Substitutions in a nanobody designed against ThiS

The target was the bacterial thiamine biosynthesis protein ThiS.

Target sequence: MDFRFSRPYKTQVISIRLNGEWQKISETTHLAQLISELRVDIQKVAVAKNLEVVLRSELGNTRMQDGDEIEIFHAVGGG

Starting nanobody, numbered sequentially along its chain: EVQLVESGGGVVQPGGSLRLSCVASRITYDLLLMAWYRQTPGNQRDWLATINSDGRTKYADSVKGRFTVSRDNAKNTVYLQMNSLRPEDTALYYCRDLINGYWGQGTLVTVSS

The two are predicted to dock like this:
Amino acid sequence: MDFRFSRPYKTQVISIRLNGEWQKISETTHLAQLISELRVDIQKVAVAKNLEVVLRSELGNTRMQDGDEIEIFHAVGGG
Amino acid sequence: EVQLVESGGGVVQPGGSLRLSCVASRITYDLLLMAWYRQTPGNQRDWLATINSDGRTKYADSVKGRFTVSRDNAKNTVYLQMNSLRPEDTALYYCRDLINGYWGQGTLVTVSS
Repeated sequence: MDFRFSRPYKTQVISIRLNGEWQKISETTHLAQLISELRVDIQKVAVAKNLEVVLRSELGNTRMQDGDEIEIFHAVGGG
Repeated sequence: EVQLVESGGGVVQPGGSLRLSCVASRITYDLLLMAWYRQTPGNQRDWLATINSDGRTKYADSVKGRFTVSRDNAKNTVYLQMNSLRPEDTALYYCRDLINGYWGQGTLVTVSS
């Protein structure tokens, strides 16, 4: 059965700016997943979304929107 | 350990200007994401502005257009230029390293005639 009109849902891709570089990601990607894909130890970084730090406990529940700026900072030792 | 030191506070008349400075006293890392806050007696600290290492900025609505945050990376210094000051801007002003959680001791700004 071939239906050109049967497209009830499309996977959305959004663009974010990650550490200054534009990336395309799925709209369903959470920040923790993004960090995992970068092979970065989540315990050694701080993450900001649009110049606001996202608590480590919230990274798994924080989605992104088209145009968001994400910055990943490596924490200095002790701090 | 890093110590943040604010300076530049003082007494100024309404409509006046002041520039605050925040200097890291021990430089063991770059200042990556810095913010200014203020606190009035009996209240919590209010966020005013944030600046990242690239110079991108974000402002609270209450100060947008009057306050400008800037930085000099060579001096590990962040500035807050405050223009068109009002009596309600009277507060203790703090800088904060948002990545590592450090606060400065604060510098007092008093706006009165």

All structures and binding effects were predicted by computation, and none was measured experimentally.

Round 1 changed binder asparagine 52 to aspartate and asparagine 100 to tryptophan. Asn52, in CDR2, had rested against target Leu51 and hydrogen-bonded to target Glu71, while Asn100, in CDR3, had grazed target Val76. Predicted binding was reduced relative to the starting design. No reliable binding pose emerged, but a negative charge beside Glu71 may have been repelled.

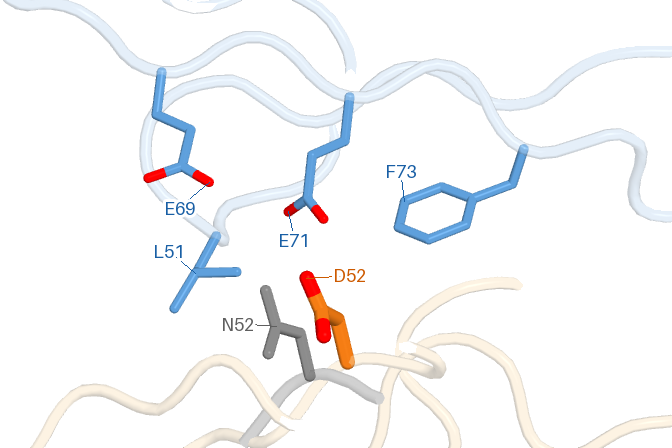
Binder asparagine 52 to aspartate, with the old side chain gray, the new one orange, and target Leu51, Glu69, Glu71 and Phe73 blue. Throughout, dashed lines are the polar contacts of just the one model drawn; the text counts only contacts that most of the models share.

Round 2 changed binder asparagine 52 to methionine, lysine 58 to tyrosine and asparagine 100 to valine. Lys58, in CDR2, had contacted target Leu51 and formed a salt bridge with target Glu52. The variant was inferior by the score and could not be placed confidently. Losing polar partners for both Glu52 and Glu71 was a plausible cause.

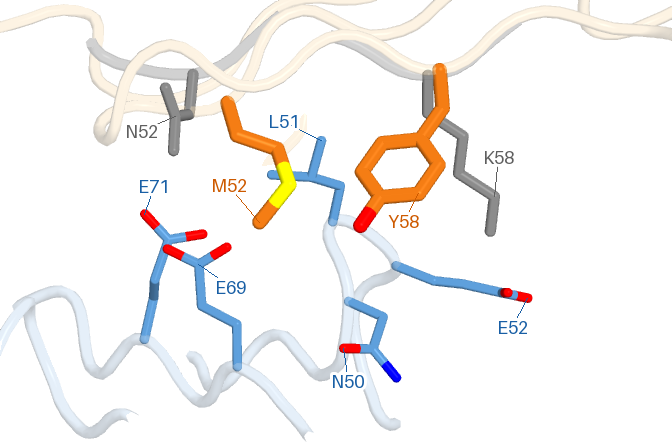
Binder asparagine 52 to methionine and lysine 58 to tyrosine, overlaid on the earlier pose near target Leu51, Glu52 and Glu71.

Round 3 changed binder tyrosine 29 to phenylalanine in CDR1 and isoleucine 99 to alanine in CDR3. Tyr29 had lain against target Val76, and Ile99 against target Ala46 and Phe73. A weaker binder was expected. Its contacts were uncertain, although alanine was probably too small to cover that hydrophobic patch.

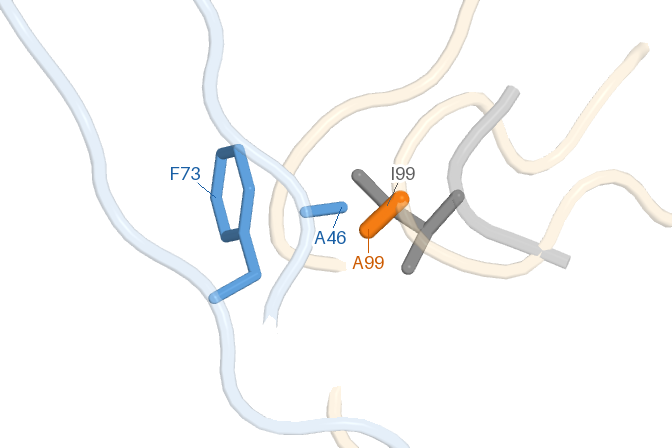
Binder isoleucine 99 to alanine beside target Ala46 and Phe73.

Round 4 changed binder leucine 32 to methionine, leucine 98 to tyrosine and asparagine 100 to lysine. Leu32, in CDR1, had packed against target Phe73, while the two CDR3 residues had only brushed target Val53 and Val76, respectively. Predicted binding fell. Without a dependable pose, the contacts offered no explanation.

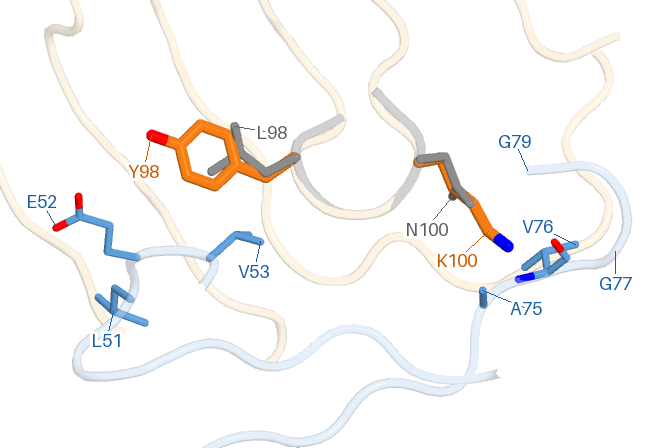
Binder leucine 98 to tyrosine and asparagine 100 to lysine, overlaid on the earlier pose near target Val53 and Val76.

In round 5, the binder substitutions were tyrosine 29 to leucine, arginine 56 to asparagine and leucine 98 to isoleucine. Arg56, in CDR2, had formed a salt bridge with target Glu69 while lying near the like-charged target Arg17. The score rated this variant inferior. Its placement was unresolved, and losing the salt bridge may have outweighed any relief from repulsion.

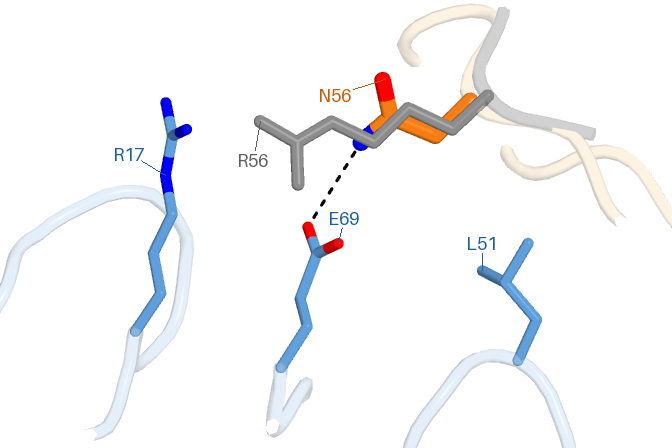
Binder arginine 56 to asparagine with target Arg17, Leu51 and Glu69.

Round 6 changed binder leucine 33 to phenylalanine and asparagine 100 to histidine. Leu33, in CDR1, had leaned on target Phe73. Predicted binding was reduced, and no clear pose was obtained. The aromatic ring may have fitted poorly in the space that leucine had occupied.

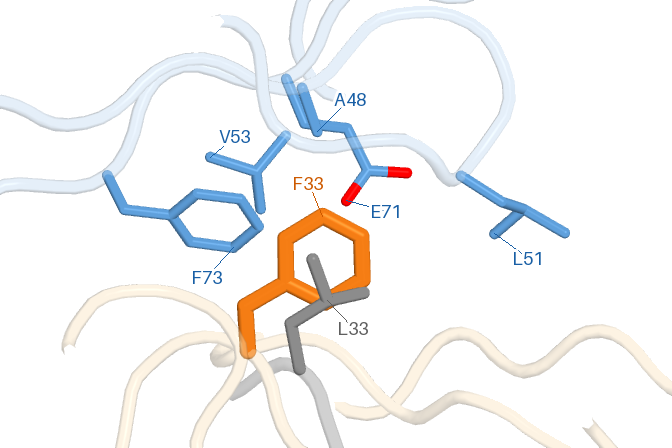
Binder leucine 33 to phenylalanine near target Leu51, Glu71 and Phe73.

Round 7 changed binder threonine 57 to serine and lysine 58 to threonine. Thr57 had made marginal contact with target Leu51, next to the salt bridge from Lys58 to target Glu52. The variant was expected to bind more weakly. Its pose was uncertain, but as in round 2, removal of the lysine's charge was a possible reason.

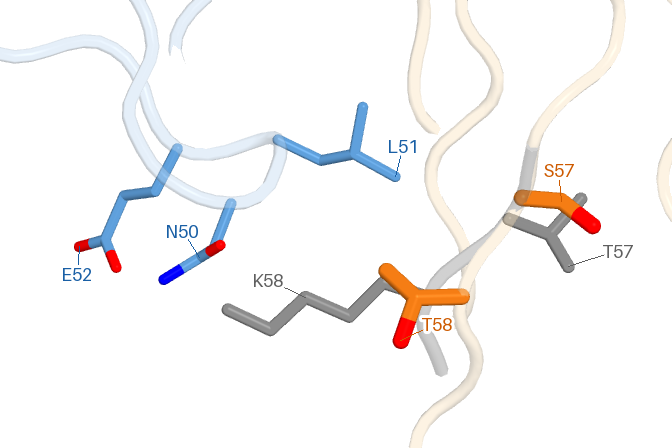
Binder threonine 57 to serine and lysine 58 to threonine beside target Asn50, Leu51 and Glu52.

Round 8 changed binder tyrosine 29 to arginine and threonine 50 to histidine. Tyr29 had contacted target Val76, and Thr50, in CDR2, had just reached target Leu51. The result was inferior by the score, leaving the starting design as the running best. No trustworthy pose was available to explain it.

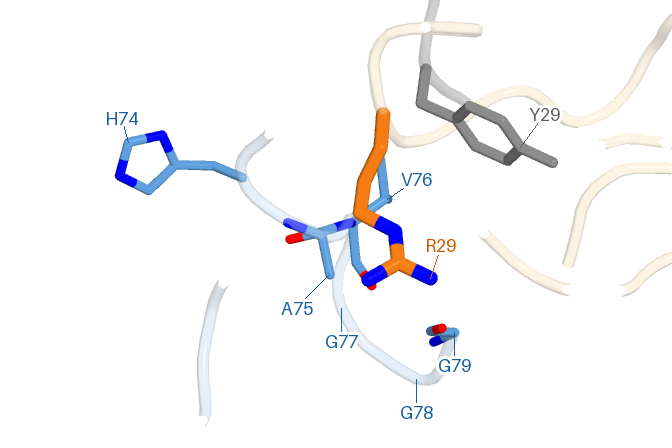
Binder tyrosine 29 to arginine, overlaid on the earlier pose near target His74 through Gly79.

Round 9 changed binder aspartate 54 to glycine and asparagine 100 to arginine. Asp54, in CDR2, had sat close to the like-charged target Glu71, and Asn100 had grazed target Val76. Predicted binding improved, and both substitutions entered the running best. Neither new residue held a steady target contact, and binder Leu33 lost its packing against target Phe73. Relief of charge repulsion was a likely contributor, although the two substitutions were not tested separately.

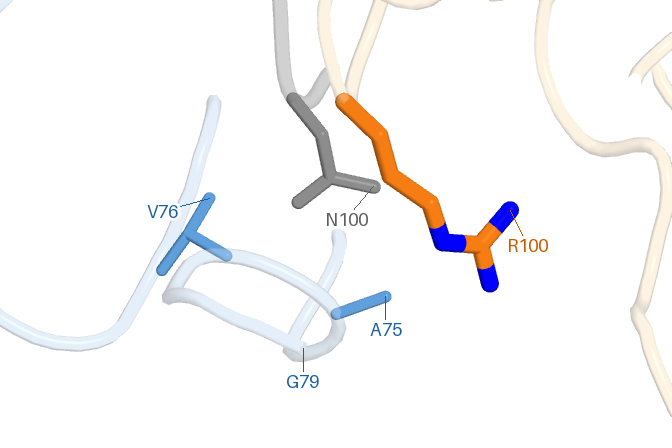
Binder asparagine 100 to arginine near target Ala75, Val76 and Gly79.

Round 10 changed binder threonine 50 to lysine and leucine 98 to alanine. In the running best, Thr50 had packed against target Leu51, and Leu98 had lightly touched target Leu51 and Val53. Predicted binding was greatly reduced, with no reliable pose. The slight contacts of Leu98 did not explain so large a loss, though its side chain may have supported the shape of CDR3.

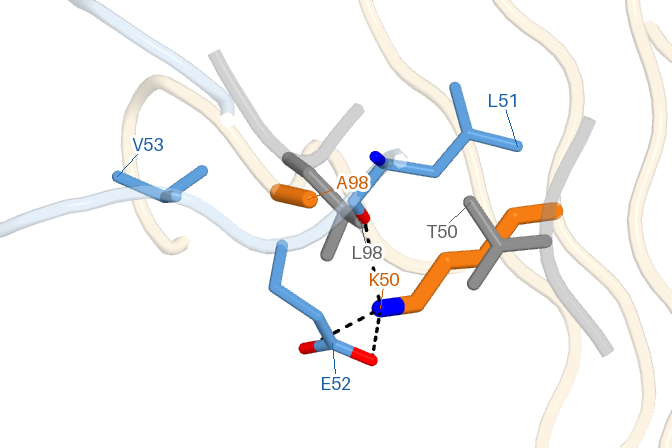
Binder threonine 50 to lysine and leucine 98 to alanine with target Leu51, Glu52 and Val53.

Round 11 changed binder tyrosine 29 to asparagine, threonine 50 to lysine and isoleucine 99 to methionine. Tyr29 no longer had a steady partner, Thr50 lay against target Leu51, and Ile99 covered target Ala46 and Phe73. The variant was superior by the score and became the running best.

In a shifted pose, binder Asn29 met target Phe73. Lys50 kept the packing against target Leu51, hydrogen-bonded to its backbone and formed a salt bridge with target Glu52. Met99 spread across target Ala46, Val47, Ala48, Glu71 and Phe73. Target Glu71 lost its hydrogen bond to binder Asn52 but gained hydrogen bonds with binder Ser53 and packing from Leu32, while binder Arg56 lost its salt bridge. The new charge pair and the reach of the flexible methionine probably helped, though no substitution was isolated. Lysine 50 was evidently tolerated here, suggesting that the loss in round 10 arose from Ala98 or from that combination.

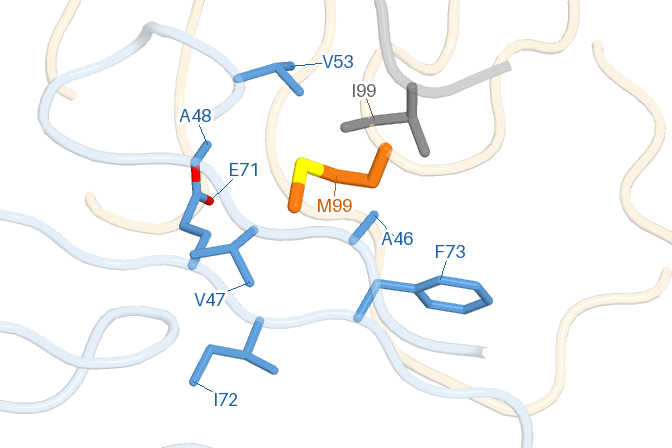
Binder isoleucine 99 to methionine among target Ala46, Val47, Ala48, Glu71 and Phe73.

Round 12 changed binder aspartate 30 to arginine and arginine 56 to lysine. Asp30, in CDR1, had lacked a stable contact, while Arg56 had hydrogen-bonded to target Asn50 and lain along target Leu51 and Glu69. Predicted binding was essentially unchanged, and neither substitution was kept. Arg30 hydrogen-bonded to the backbone of target Asn19, Lys56 retained only the Glu69 contact, and binder Lys58 gained a hydrogen bond to the backbone of target Asn50. Gains and losses may have cancelled.

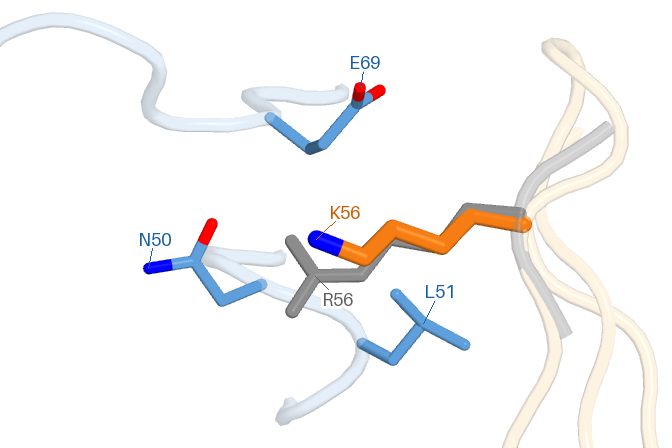
Binder arginine 56 to lysine beside target Asn50, Leu51 and Glu69.

Round 13 combined binder aspartate 30 to arginine with serine 53 to valine. Ser53, in CDR2, had made both backbone and side-chain hydrogen bonds with target Glu71. A stronger binder was expected, and both substitutions were carried forward. Arg30 again bonded to the backbone of target Asn19, while valine kept the backbone hydrogen bond and packed against target Asn19 and Glu71. That packing may have been worth more than the serine hydroxyl, but Arg30 could also have contributed with Arg56 intact.

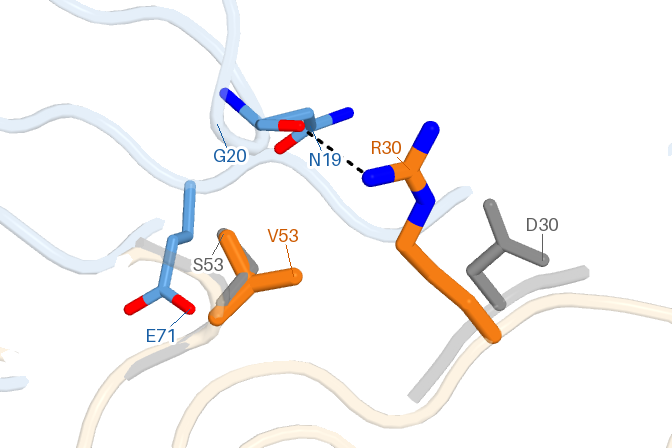
Binder aspartate 30 to arginine and serine 53 to valine near target Asn19, Gly20 and Glu71.

Round 14 changed binder leucine 33 to isoleucine and valine 53 to lysine. Both had made backbone hydrogen bonds with target Glu71, with the leucine also touching target Leu51 and the valine target Asn19. The variant was far inferior by the score and had no dependable pose. Branching nearer the backbone at 33, or a long charged chain at 53, may have disturbed the close fit around Glu71.

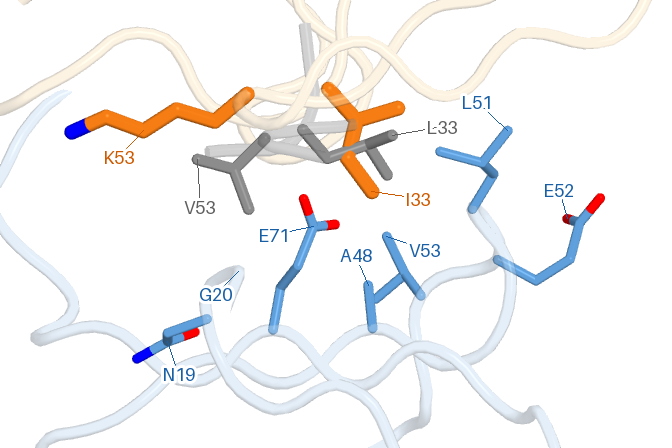
Binder leucine 33 to isoleucine and valine 53 to lysine with target Asn19, Leu51 and Glu71.

Round 15 restored starting residues in the binder, changing lysine 50 to threonine, valine 53 to serine and methionine 99 to isoleucine. The lysine had engaged target Leu51 and Glu52, the valine target Asn19 and Glu71, and the methionine the target strands around Ala46 and Phe73. Predicted binding dropped sharply. The pose shifted, Thr50 kept only its packing against Leu51, Ser53 scarcely reached Glu71, and Ile99 covered just Ala46 and Phe73. Binder Arg30, Leu32 and Leu33 also lost contacts, and the recovered salt bridge from binder Arg56 to target Glu69 apparently did not compensate. The replaced residues seemed to support the wider interface as a group.

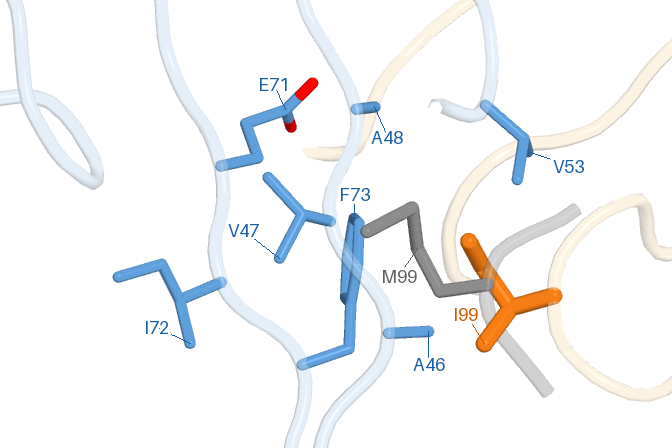
Binder methionine 99 to isoleucine among target Ala46, Val47, Ala48, Glu71 and Phe73.

Round 16 changed binder leucine 32 to phenylalanine and asparagine 52 to aspartate. Leu32 had contacted target Asn19, Glu71 and Phe73, and Asn52 had hydrogen-bonded to target Glu69. This was expected to be a much weaker binder. Phe32 kept the same partners, whereas Asp52 lost the hydrogen bond, packed against target Leu51 and Glu69, and brought its charge close to Glu69 and Glu71. Repulsion was the likeliest cause, consistent with round 1, although aspartate was never tested alone.

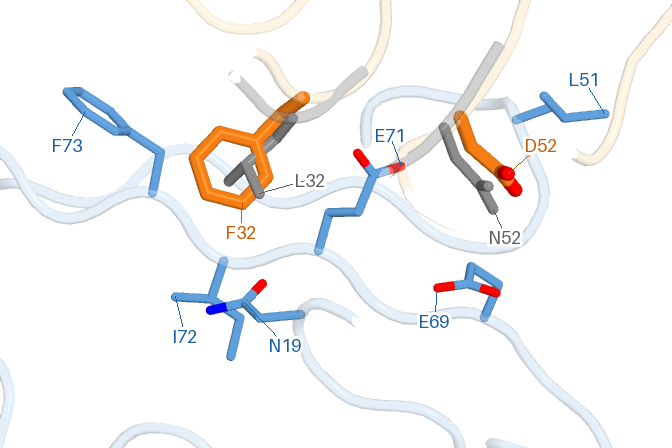
Binder leucine 32 to phenylalanine and asparagine 52 to aspartate near target Asn19, Glu69, Glu71 and Phe73.

Round 17 changed binder threonine 57 to isoleucine and methionine 99 to tyrosine. Thr57 had brushed target Leu51, and Met99 had spanned target Ala46 through Ala48, Glu71 and Phe73. Predicted binding was greatly reduced, and the variant could not be placed reliably. A rigid ring may have been unable to follow the surface as methionine had.

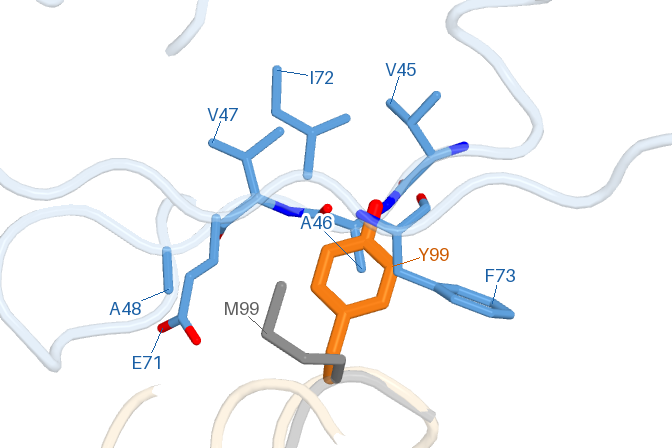
Binder methionine 99 to tyrosine, overlaid on the earlier pose near target Ala46, Ala48, Glu71 and Phe73.

The best design overall came from round 13 and carried Asn29, Arg30, Lys50, Val53, Gly54, Met99 and Arg100. It was far superior to the starting design by the score, and its interface was predicted with confidence.

Final nanobody sequence: EVQLVESGGGVVQPGGSLRLSCVASRITNRLLLMAWYRQTPGNQRDWLAKINVGGRTKYADSVKGRFTVSRDNAKNTVYLQMNSLRPEDTALYYCRDLMRGYWGQGTLVTVSS

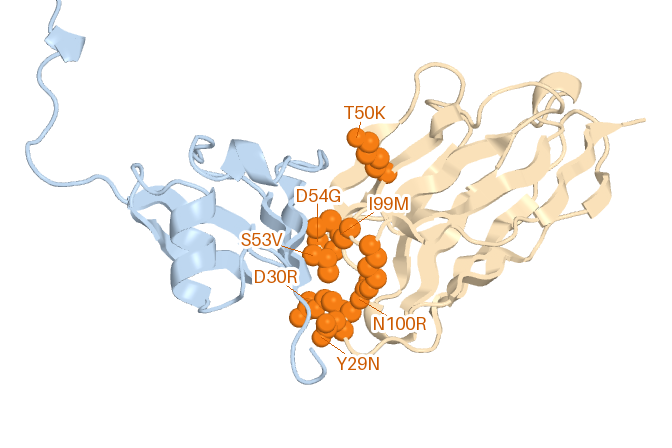
The final complex, with the target pale blue, the binder pale orange and the side chains that differ from the start as orange spheres.

Overall, the predictions favored a binder that covered the hydrophobic patches of ThiS with aliphatic side chains and met its glutamates with positive or neutral polar groups. A flexible methionine at binder position 99 suited the target strands around Ala46, Ala48 and Phe73, with binder Leu32 and Arg100 also lying against Phe73. Binder Leu33 and Val53 combined nonpolar packing with backbone hydrogen bonds to target Glu71. Lysines at binder positions 50 and 58 paired with target Glu52, and neutral Asn52 bonded to target Glu69. Binder Arg30, Gly54 and Arg56 added hydrogen bonds to target Asn19, Arg17 and Asn50, respectively.

The predictions disfavored designs with acidic residues at binder positions 52 or 54, alanine or tyrosine at 99, lysine at 53, or replacements for Leu33, Lys58 or Leu98. Because every round combined substitutions, these preferences for individual positions remained inferences.